# An antibody Fv against a bacterial PadR-domain protein

The target was a bacterial protein containing the N-terminal domain of the PadR transcription regulators. The site spanned two strands, their connecting loop and neighbouring helices.

Target sequence: MDIQVPTVVLDGTVLSILSKEDTYGYVITKTVQEHLNISESTMYPVLRRLKKNNYLTNYDEPFEGRIRRYYHITDEGVARLAEIRTAWSDFDKSVNALLEGE

Starting Fv: VH: EVQLVESGGGLVKPGGSLRLSCAASGFTFSKYIMHWVRQTPEKRLEWVATIFPKGKFTYFPDSVKGRFTISRDNAKNSLYLQMNSLRAEDTAVYYCARSDIDDDGGEGIGIGVWGQGTTVTVSS VL: DIVMTQTPLSLSVTPGQPASISCKSSQRLVDEEGYNHLNWYLQKPGQSPQLLIYYGSKRASGVPDRFSGSGSGTDFTLKISRVEAEDVGVYYCMQVLSVLLTFGGGTKVEIK

Predicted structure:
Amino acid sequence: MDIQVPTVVLDGTVLSILSKEDTYGYVITKTVQEHLNISESTMYPVLRRLKKNNYLTNYDEPFEGRIRRYYHITDEGVARLAEIRTAWSDFDKSVNALLEGE
Amino acid sequence: EVQLVESGGGLVKPGGSLRLSCAASGFTFSKYIMHWVRQTPEKRLEWVATIFPKGKFTYFPDSVKGRFTISRDNAKNSLYLQMNSLRAEDTAVYYCARSDIDDDGGEGIGIGVWGQGTTVTVSS
Amino acid sequence: DIVMTQTPLSLSVTPGQPASISCKSSQRLVDEEGYNHLNWYLQKPGQSPQLLIYYGSKRASGVPDRFSGSGSGTDFTLKISRVEAEDVGVYYCMQVLSVLLTFGGGTKVEIK
């Protein structure tokens, strides 16, 4: 049985990864996939939305003869991540109360 | 709006030197990889130089390596191409070009914006 | 250097008919993330080149949906489903997998 991951939760997972270290799309996608059953095509819209909303920026650097695009979390992104963590904690508590409190 | 305006083209004799400039506006210049691309009289497009946002990394094809230098002044939103030891085969329209790291994230890495071009003619 | 081979050198097309342009690379253009680093450009008469397609298949902003890109690895195709008078010009493919950018030789598209 699959539980669909809310968009805001996916946003939070990406921001959390980037809060630890700047990295590139492949690593972000593979890190999320280690924990969640999501497709690569699902991750691209997440990065686009977060950049459009100024929660992250990108920059390009050469790596092994190629141009690699890195992502960096902004101060706004850090604040957004904190909001998402709080919202998730409240949601998790509410759902657990109903699922476990028969 | 995004604009790239090249200048400094002209007629020069073989062995001569010329410096091209590109004035950028309408975007945060210091965030972008910038390129010079030339178009030969035969309408071939040839990449000739790249400079990364901080100016630390530069790249050239073998055809111009050692003769051309690319630089940028991020405070003046300006890109430069210094061309030395010019040859007849360097005759072309030279375009200033900006990488595309546009607003939608995941837009392809590559050239998204081109200037109008400045003509360089190397002839005796 | 990654060599880009573009065919045909020219096309003469009746208005409203489809057109197809091939671009082949000497190396695979797919990165470890699965993205194809192949762009298509159109240079209309008297203008600078403009981006049509990036990542092999994605249309740039404002590009009509009659333009489509396809292919993967080393073989790429640009298709115009119904050629219009404004589509006249020279089409170029370009790889951006390497920091050493290379272009195809161009395909001139004309109206019969």

Numbering is sequential along each chain and follows no antibody scheme. Binder residues are labelled heavy-chain or light-chain; all others are the target's. Every structure and outcome here was predicted computationally, and none was checked by experiment.

## Along the strands and helices

Round 1 combined heavy-chain F52K with light-chain Y54W. The CDR-H2 phenylalanine lay against D60, E61 and P62, while the framework tyrosine had no consistent partner. The pair lowered predicted affinity and left no reliable pose. Losing an aromatic face over the strand was a plausible cause, though neither change was tried alone.

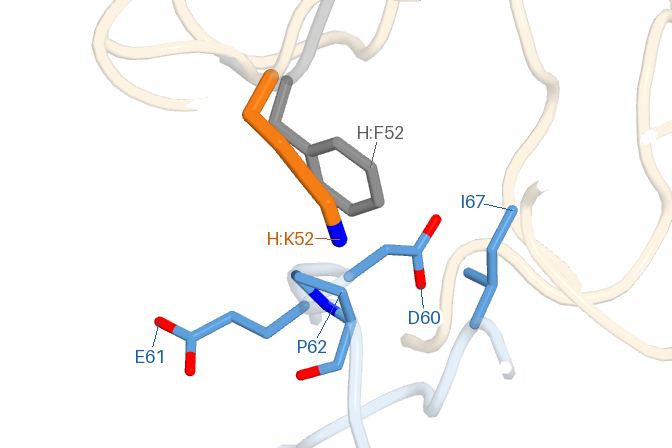
Heavy-chain F52K overlaid on the earlier pose, with the old side chain gray, the new one orange, and target residues D60, E61, P62 and I67 blue. Only one of the repeated predictions is pictured each time, with dashes for its possible hydrogen bonds; the description keeps to bonds found in a majority of the models.

Round 2 made heavy-chain G105T in CDR-H3, where the glycine backbone hydrogen-bonded to Y44. The variant showed poorer modelled binding and could not be placed with confidence. The loop, as it then stood, may have struggled to accommodate a branched residue.

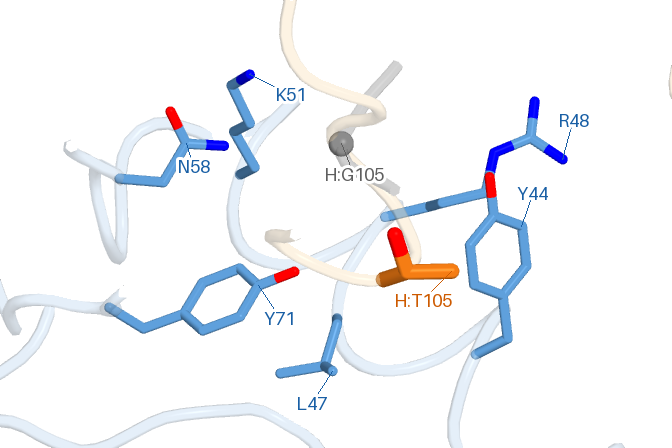
Heavy-chain G105T overlaid on the earlier pose, near Y44, R48 and Y71.

Round 3 tried light-chain V99N. This CDR-L3 valine shared a backbone-to-backbone hydrogen bond with G65 and nestled against G65, R66 and I67. Predicted binding went down against the working design, and the pose became uncertain. Asparagine is similar in size but polar, so it probably suited this close packing less well.

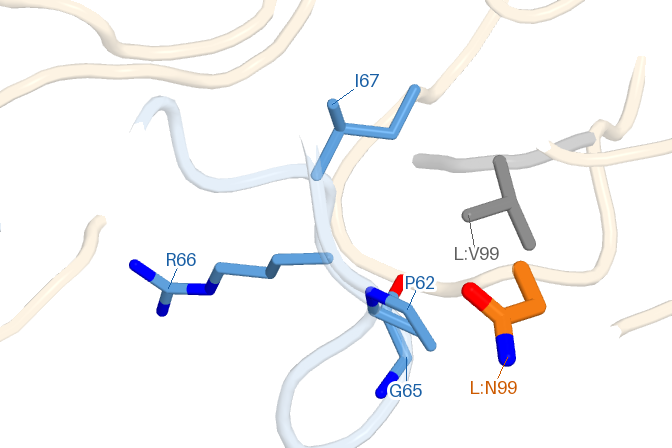
Light-chain V99N beside P62, G65, R66 and I67.

Round 4 introduced heavy-chain I101T where isoleucine rested on R69. By the prediction, this probably made little difference to binding, and it was not kept. Threonine still reached R69, suggesting that a smaller branched residue sufficed. Nearby, heavy-chain G105 gained a backbone hydrogen bond to Y71, while heavy-chain D104 lost one to R48.

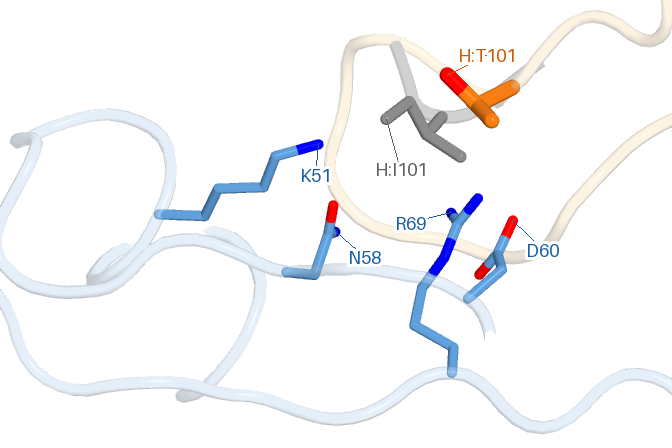
Heavy-chain I101T with N58, D60 and R69.

Round 5 paired light-chain Y54M, at the position without a steady partner, with light-chain V99Y, at the valine against G65, R66 and I67. Relative to the working design, the pair seemed to disfavor the modelled complex. No dependable pose emerged. Tyrosine may have crowded the target's loop, although the methionine could also have contributed.

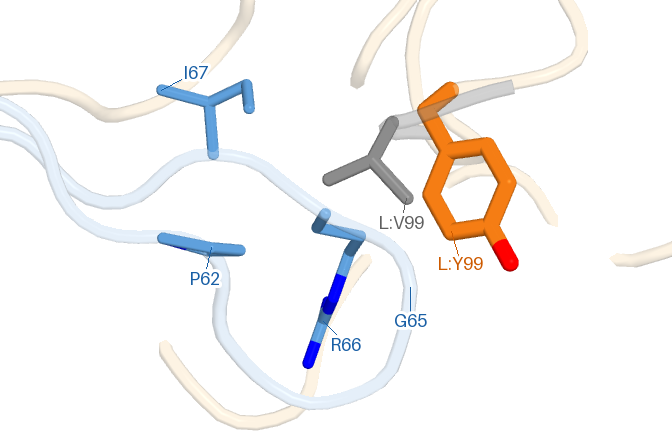
Light-chain V99Y beside P62, G65, R66 and I67.

## Around the target's basic side chains

Round 6 combined heavy-chain D104Q and light-chain L97R. The aspartate's backbone hydrogen-bonded to R48, and the leucine leaned on R66. Computed binding afterwards was weaker, with no trustworthy pose. Removing an acid and adding a base near target arginines could each have been unfavorable.

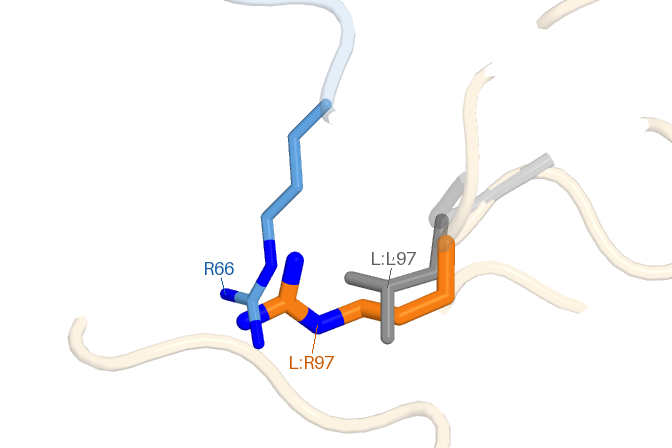
Light-chain L97R overlaid on the earlier pose, next to R66.

Round 7 made heavy-chain D100K and D102E. The first aspartate only grazed R69, and the second had no regular contact. Together the changes lowered predicted affinity and left the placement unresolved. A lysine near R69 might have been repelled.

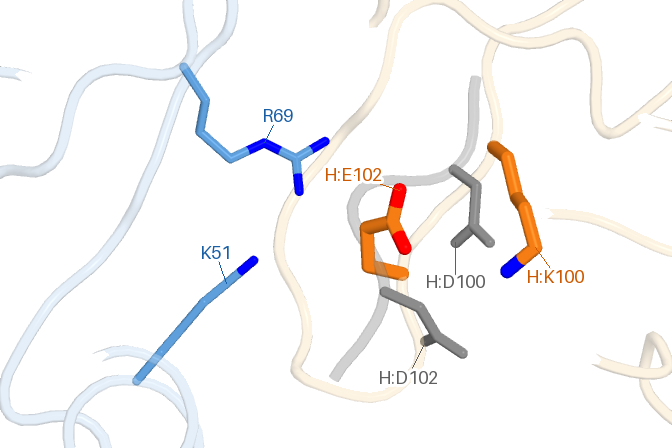
Heavy-chain D100K and D102E with K51 and R69.

Round 8 took heavy-chain D102E alone, again replacing the unengaged aspartate. This variant showed better predicted binding and became the working design. Glutamate found no steady partner either, but heavy-chain G108 gained a backbone hydrogen bond to R69, so the benefit may have come through loop shape. This also pointed to heavy-chain D100K as the liability in round 7.

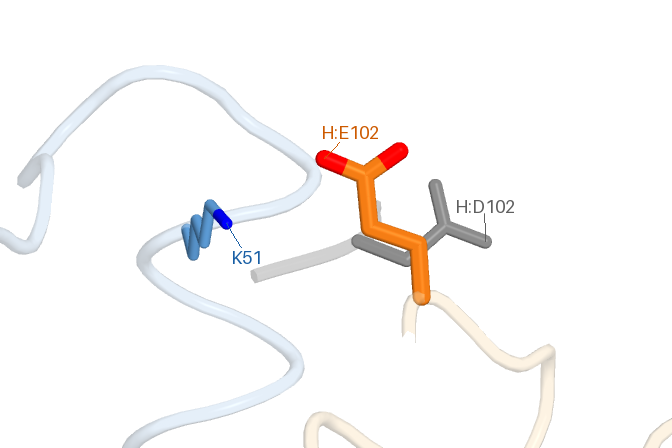
Heavy-chain D102E shown with K51.

## CDR-H3 and the light-chain loops

Round 9 paired heavy-chain G105A with light-chain S98N. The glycine now only brushed Y44 and R48, as the serine did G65. Modelled binding fell against the working design. Alanine made marginal contact with R48, and asparagine with G65 and R66. Heavy-chain E107 traded its backbone hydrogen bond to R69 for a salt bridge, and heavy-chain E102 gained a bridge to K51. These contacts did not readily explain the decline.

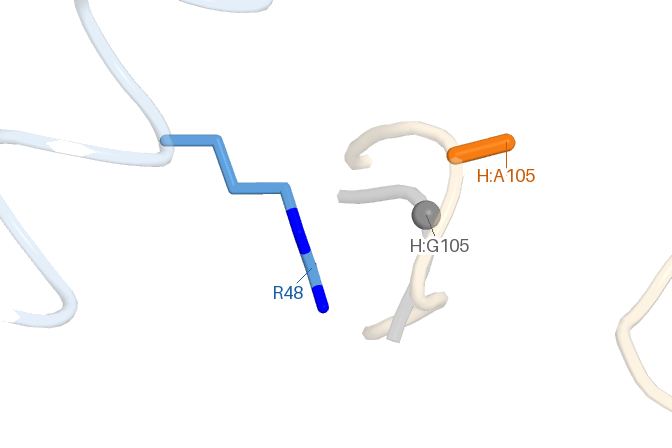
Heavy-chain G105A near R48.

Round 10 combined heavy-chain S99M and light-chain E33M. The serine had no stable contact, while the CDR-L1 glutamate lay against G25 and Y26 and hydrogen-bonded to their backbone. The pair seemed to favor complex formation in the prediction, and both were carried forward. Light-chain M33 kept the packing without the hydrogen bonds, heavy-chain M99 just reached I67, and light-chain Y55 met Y44. Meanwhile, light-chain E32 lost its salt bridge to R68 and heavy-chain I109 left I67. Better nonpolar fit may have outweighed those losses, but neither methionine could be credited separately.

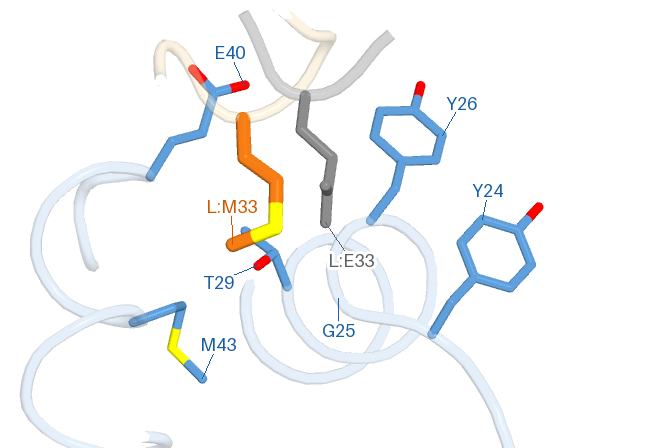
Light-chain E33M among G25, Y26, E40 and M43.

Round 11 joined heavy-chain D103Y to light-chain V99N. The aspartate skimmed R48, and the valine held its backbone bond to G65 while contacting G65 and R66. The pair was predicted to impair binding severely, and gave no credible pose. The asparagine had already fared poorly alone; the tyrosine's share remained unknown.

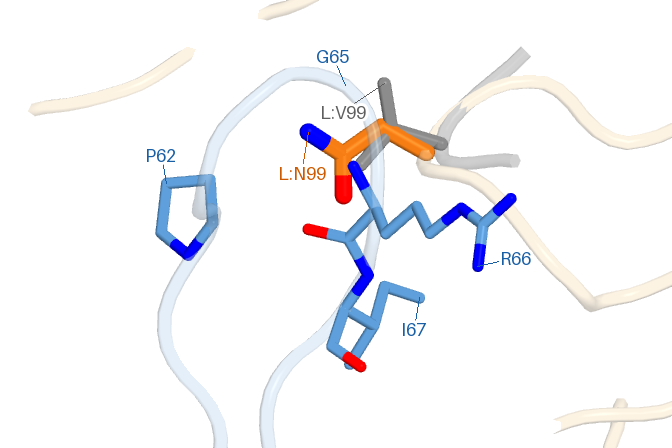
Light-chain V99N overlaid on the earlier pose, beside G65, R66 and I67.

## The heavy chain over D60, I67 and R69

Round 12 made heavy-chain I33L in CDR-H1, where isoleucine sat on D60 and I67. Predicted binding afterwards was about the same, so isoleucine stayed. Leucine retained only the D60 contact, suggesting some latitude for aliphatic residues of this size.

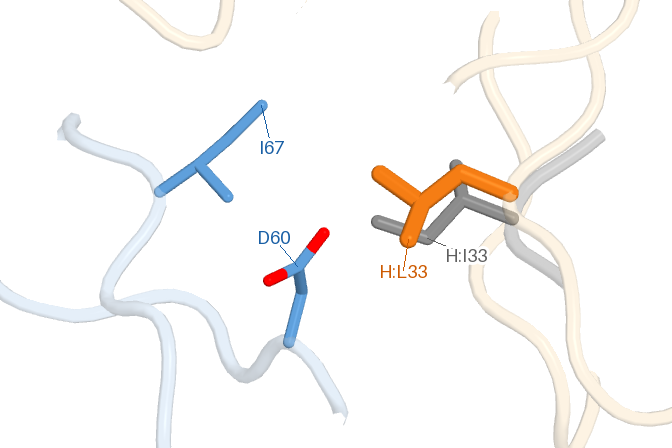
Heavy-chain I33L with D60 and I67.

Round 13 tried heavy-chain E107D. The glutamate lay along Y44 and R48, hydrogen-bonded to N58, and held R69 by both a salt bridge and a backbone hydrogen bond. The change left computed affinity essentially unchanged and was not adopted. Aspartate preserved the N58 bond and the R69 bridge while its backbone bonded to Y44, so the extra length appeared dispensable.

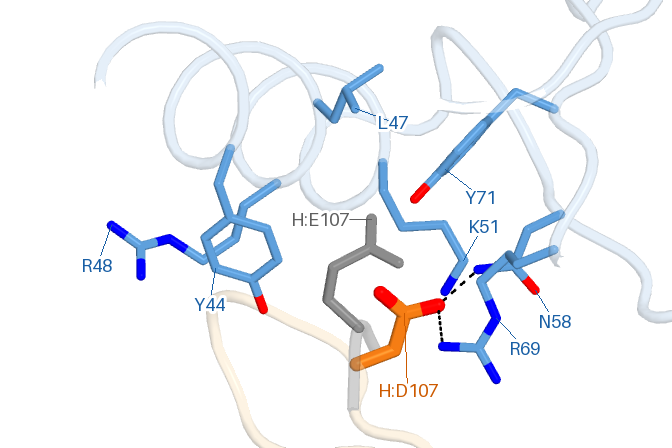
Heavy-chain E107D among Y44, R48, N58 and R69.

Round 14 replaced that same glutamate again, pairing heavy-chain E107D with heavy-chain D100E. The aspartate at heavy-chain 100 by now formed a salt bridge with R69, close to the like-charged D60. The variant showed roughly unchanged predicted binding and was set aside. Heavy-chain E100 kept both relationships, while heavy-chain D107 paired with K51 and bonded to Y44 through its backbone. This basic patch apparently accepted more than one arrangement of acids.

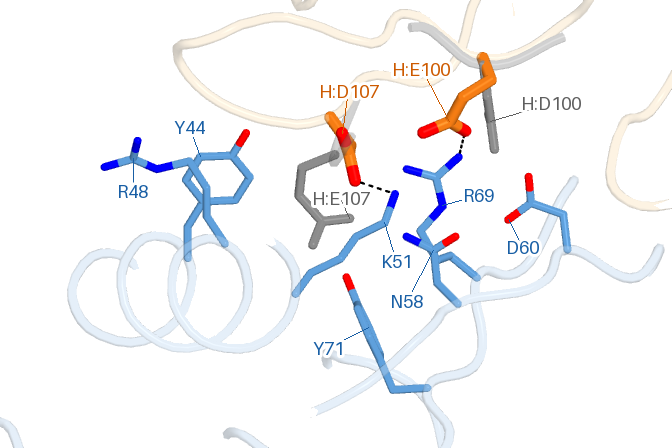
Heavy-chain D100E and E107D with Y44, K51, D60 and R69.

Round 15 combined heavy-chain G105T and G108P. The first glycine had only glancing contact with K51 and K52, and the second with R69. Predicted binding rose sharply over the working design, and both changes were kept. The pose shifted, with threonine against Y44 and proline against I67. Heavy-chain F52, F57 and I101 added contacts with I67, E61 and D60 respectively, while the losses included the bridge from heavy-chain D100 to R69. Since threonine alone had been unfavorable in round 2, proline may have shaped the loop to accommodate it. However, proline was never tried alone, and the background had also changed in between.

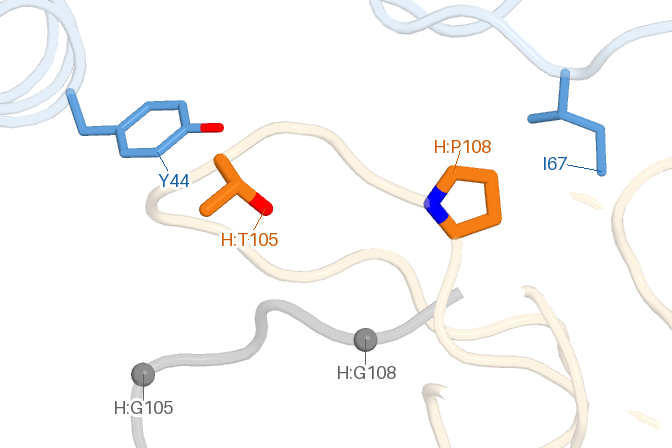
Heavy-chain G105T and G108P with Y44 and I67, the old binder overlaid on the new pose.

Round 16 made heavy-chain I33Y, at the isoleucine still resting on D60 and I67. The change was expected to impair binding greatly, and no convincing pose was found. Given that leucine had been tolerated, tyrosine was probably too bulky for the space.

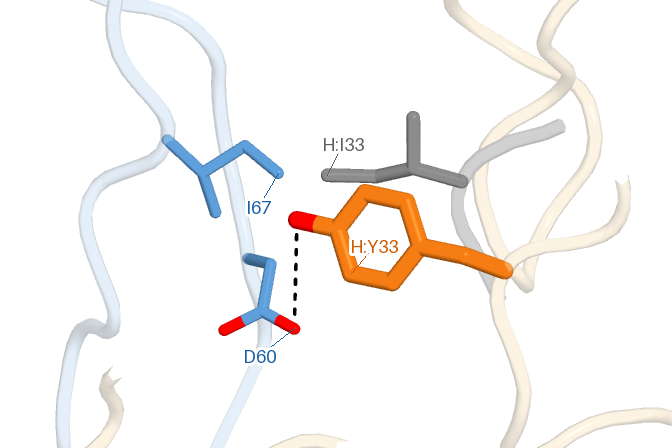
Heavy-chain I33Y with D60 and I67.

## The whole interface

The best design was that of round 15, with predicted binding far better than the start and a confidently modelled interface. It carried heavy-chain S99M, D102E, G105T and G108P, plus light-chain E33M.

Its sequence: VH: EVQLVESGGGLVKPGGSLRLSCAASGFTFSKYIMHWVRQTPEKRLEWVATIFPKGKFTYFPDSVKGRFTISRDNAKNSLYLQMNSLRAEDTAVYYCARMDIEDDTGEPIGIGVWGQGTTVTVSS VL: DIVMTQTPLSLSVTPGQPASISCKSSQRLVDEMGYNHLNWYLQKPGQSPQLLIYYGSKRASGVPDRFSGSGSGTDFTLKISRVEAEDVGVYYCMQVLSVLLTFGGGTKVEIK

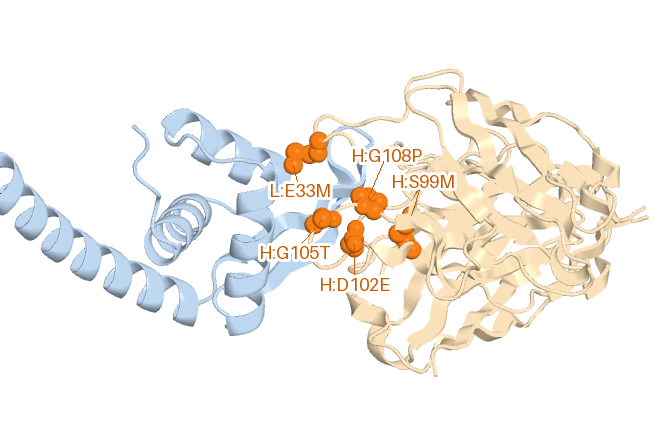
The final complex, with the target pale blue, the binder pale orange, and side chains that differ from the start as orange spheres.

The predictions favored close, largely nonpolar packing over the target's strands. Aromatic residues at heavy-chain 52, 57 and 59 covered P62, and a medium-sized aliphatic residue at heavy-chain 33 met D60 and I67. Light-chain L97 and V99 held the G65–R66 segment through packing and backbone hydrogen bonds. Heavy-chain T105 and P108, on Y44 and I67, were favored as a pair, as were the two methionines, with the light-chain one lying on Y26 and E40.

Around that packing, the favored design met the target's bases with acids: heavy-chain D103 with K51 and R69, heavy-chain D104 with R48, and light-chain D31 and E32 with R66. Either acid appeared to serve at heavy-chain 100 and 107, while glutamate was preferred at heavy-chain 102.

The predictions argued against tyrosine at heavy-chain 33, asparagine at light-chain 99, and enlarging heavy-chain 105 without the accompanying changes. More tentatively, since the evidence came from paired changes, they also disfavored extra bulk at light-chain 99, losing the ring at heavy-chain 52, and placing positive charge near R66 or R69.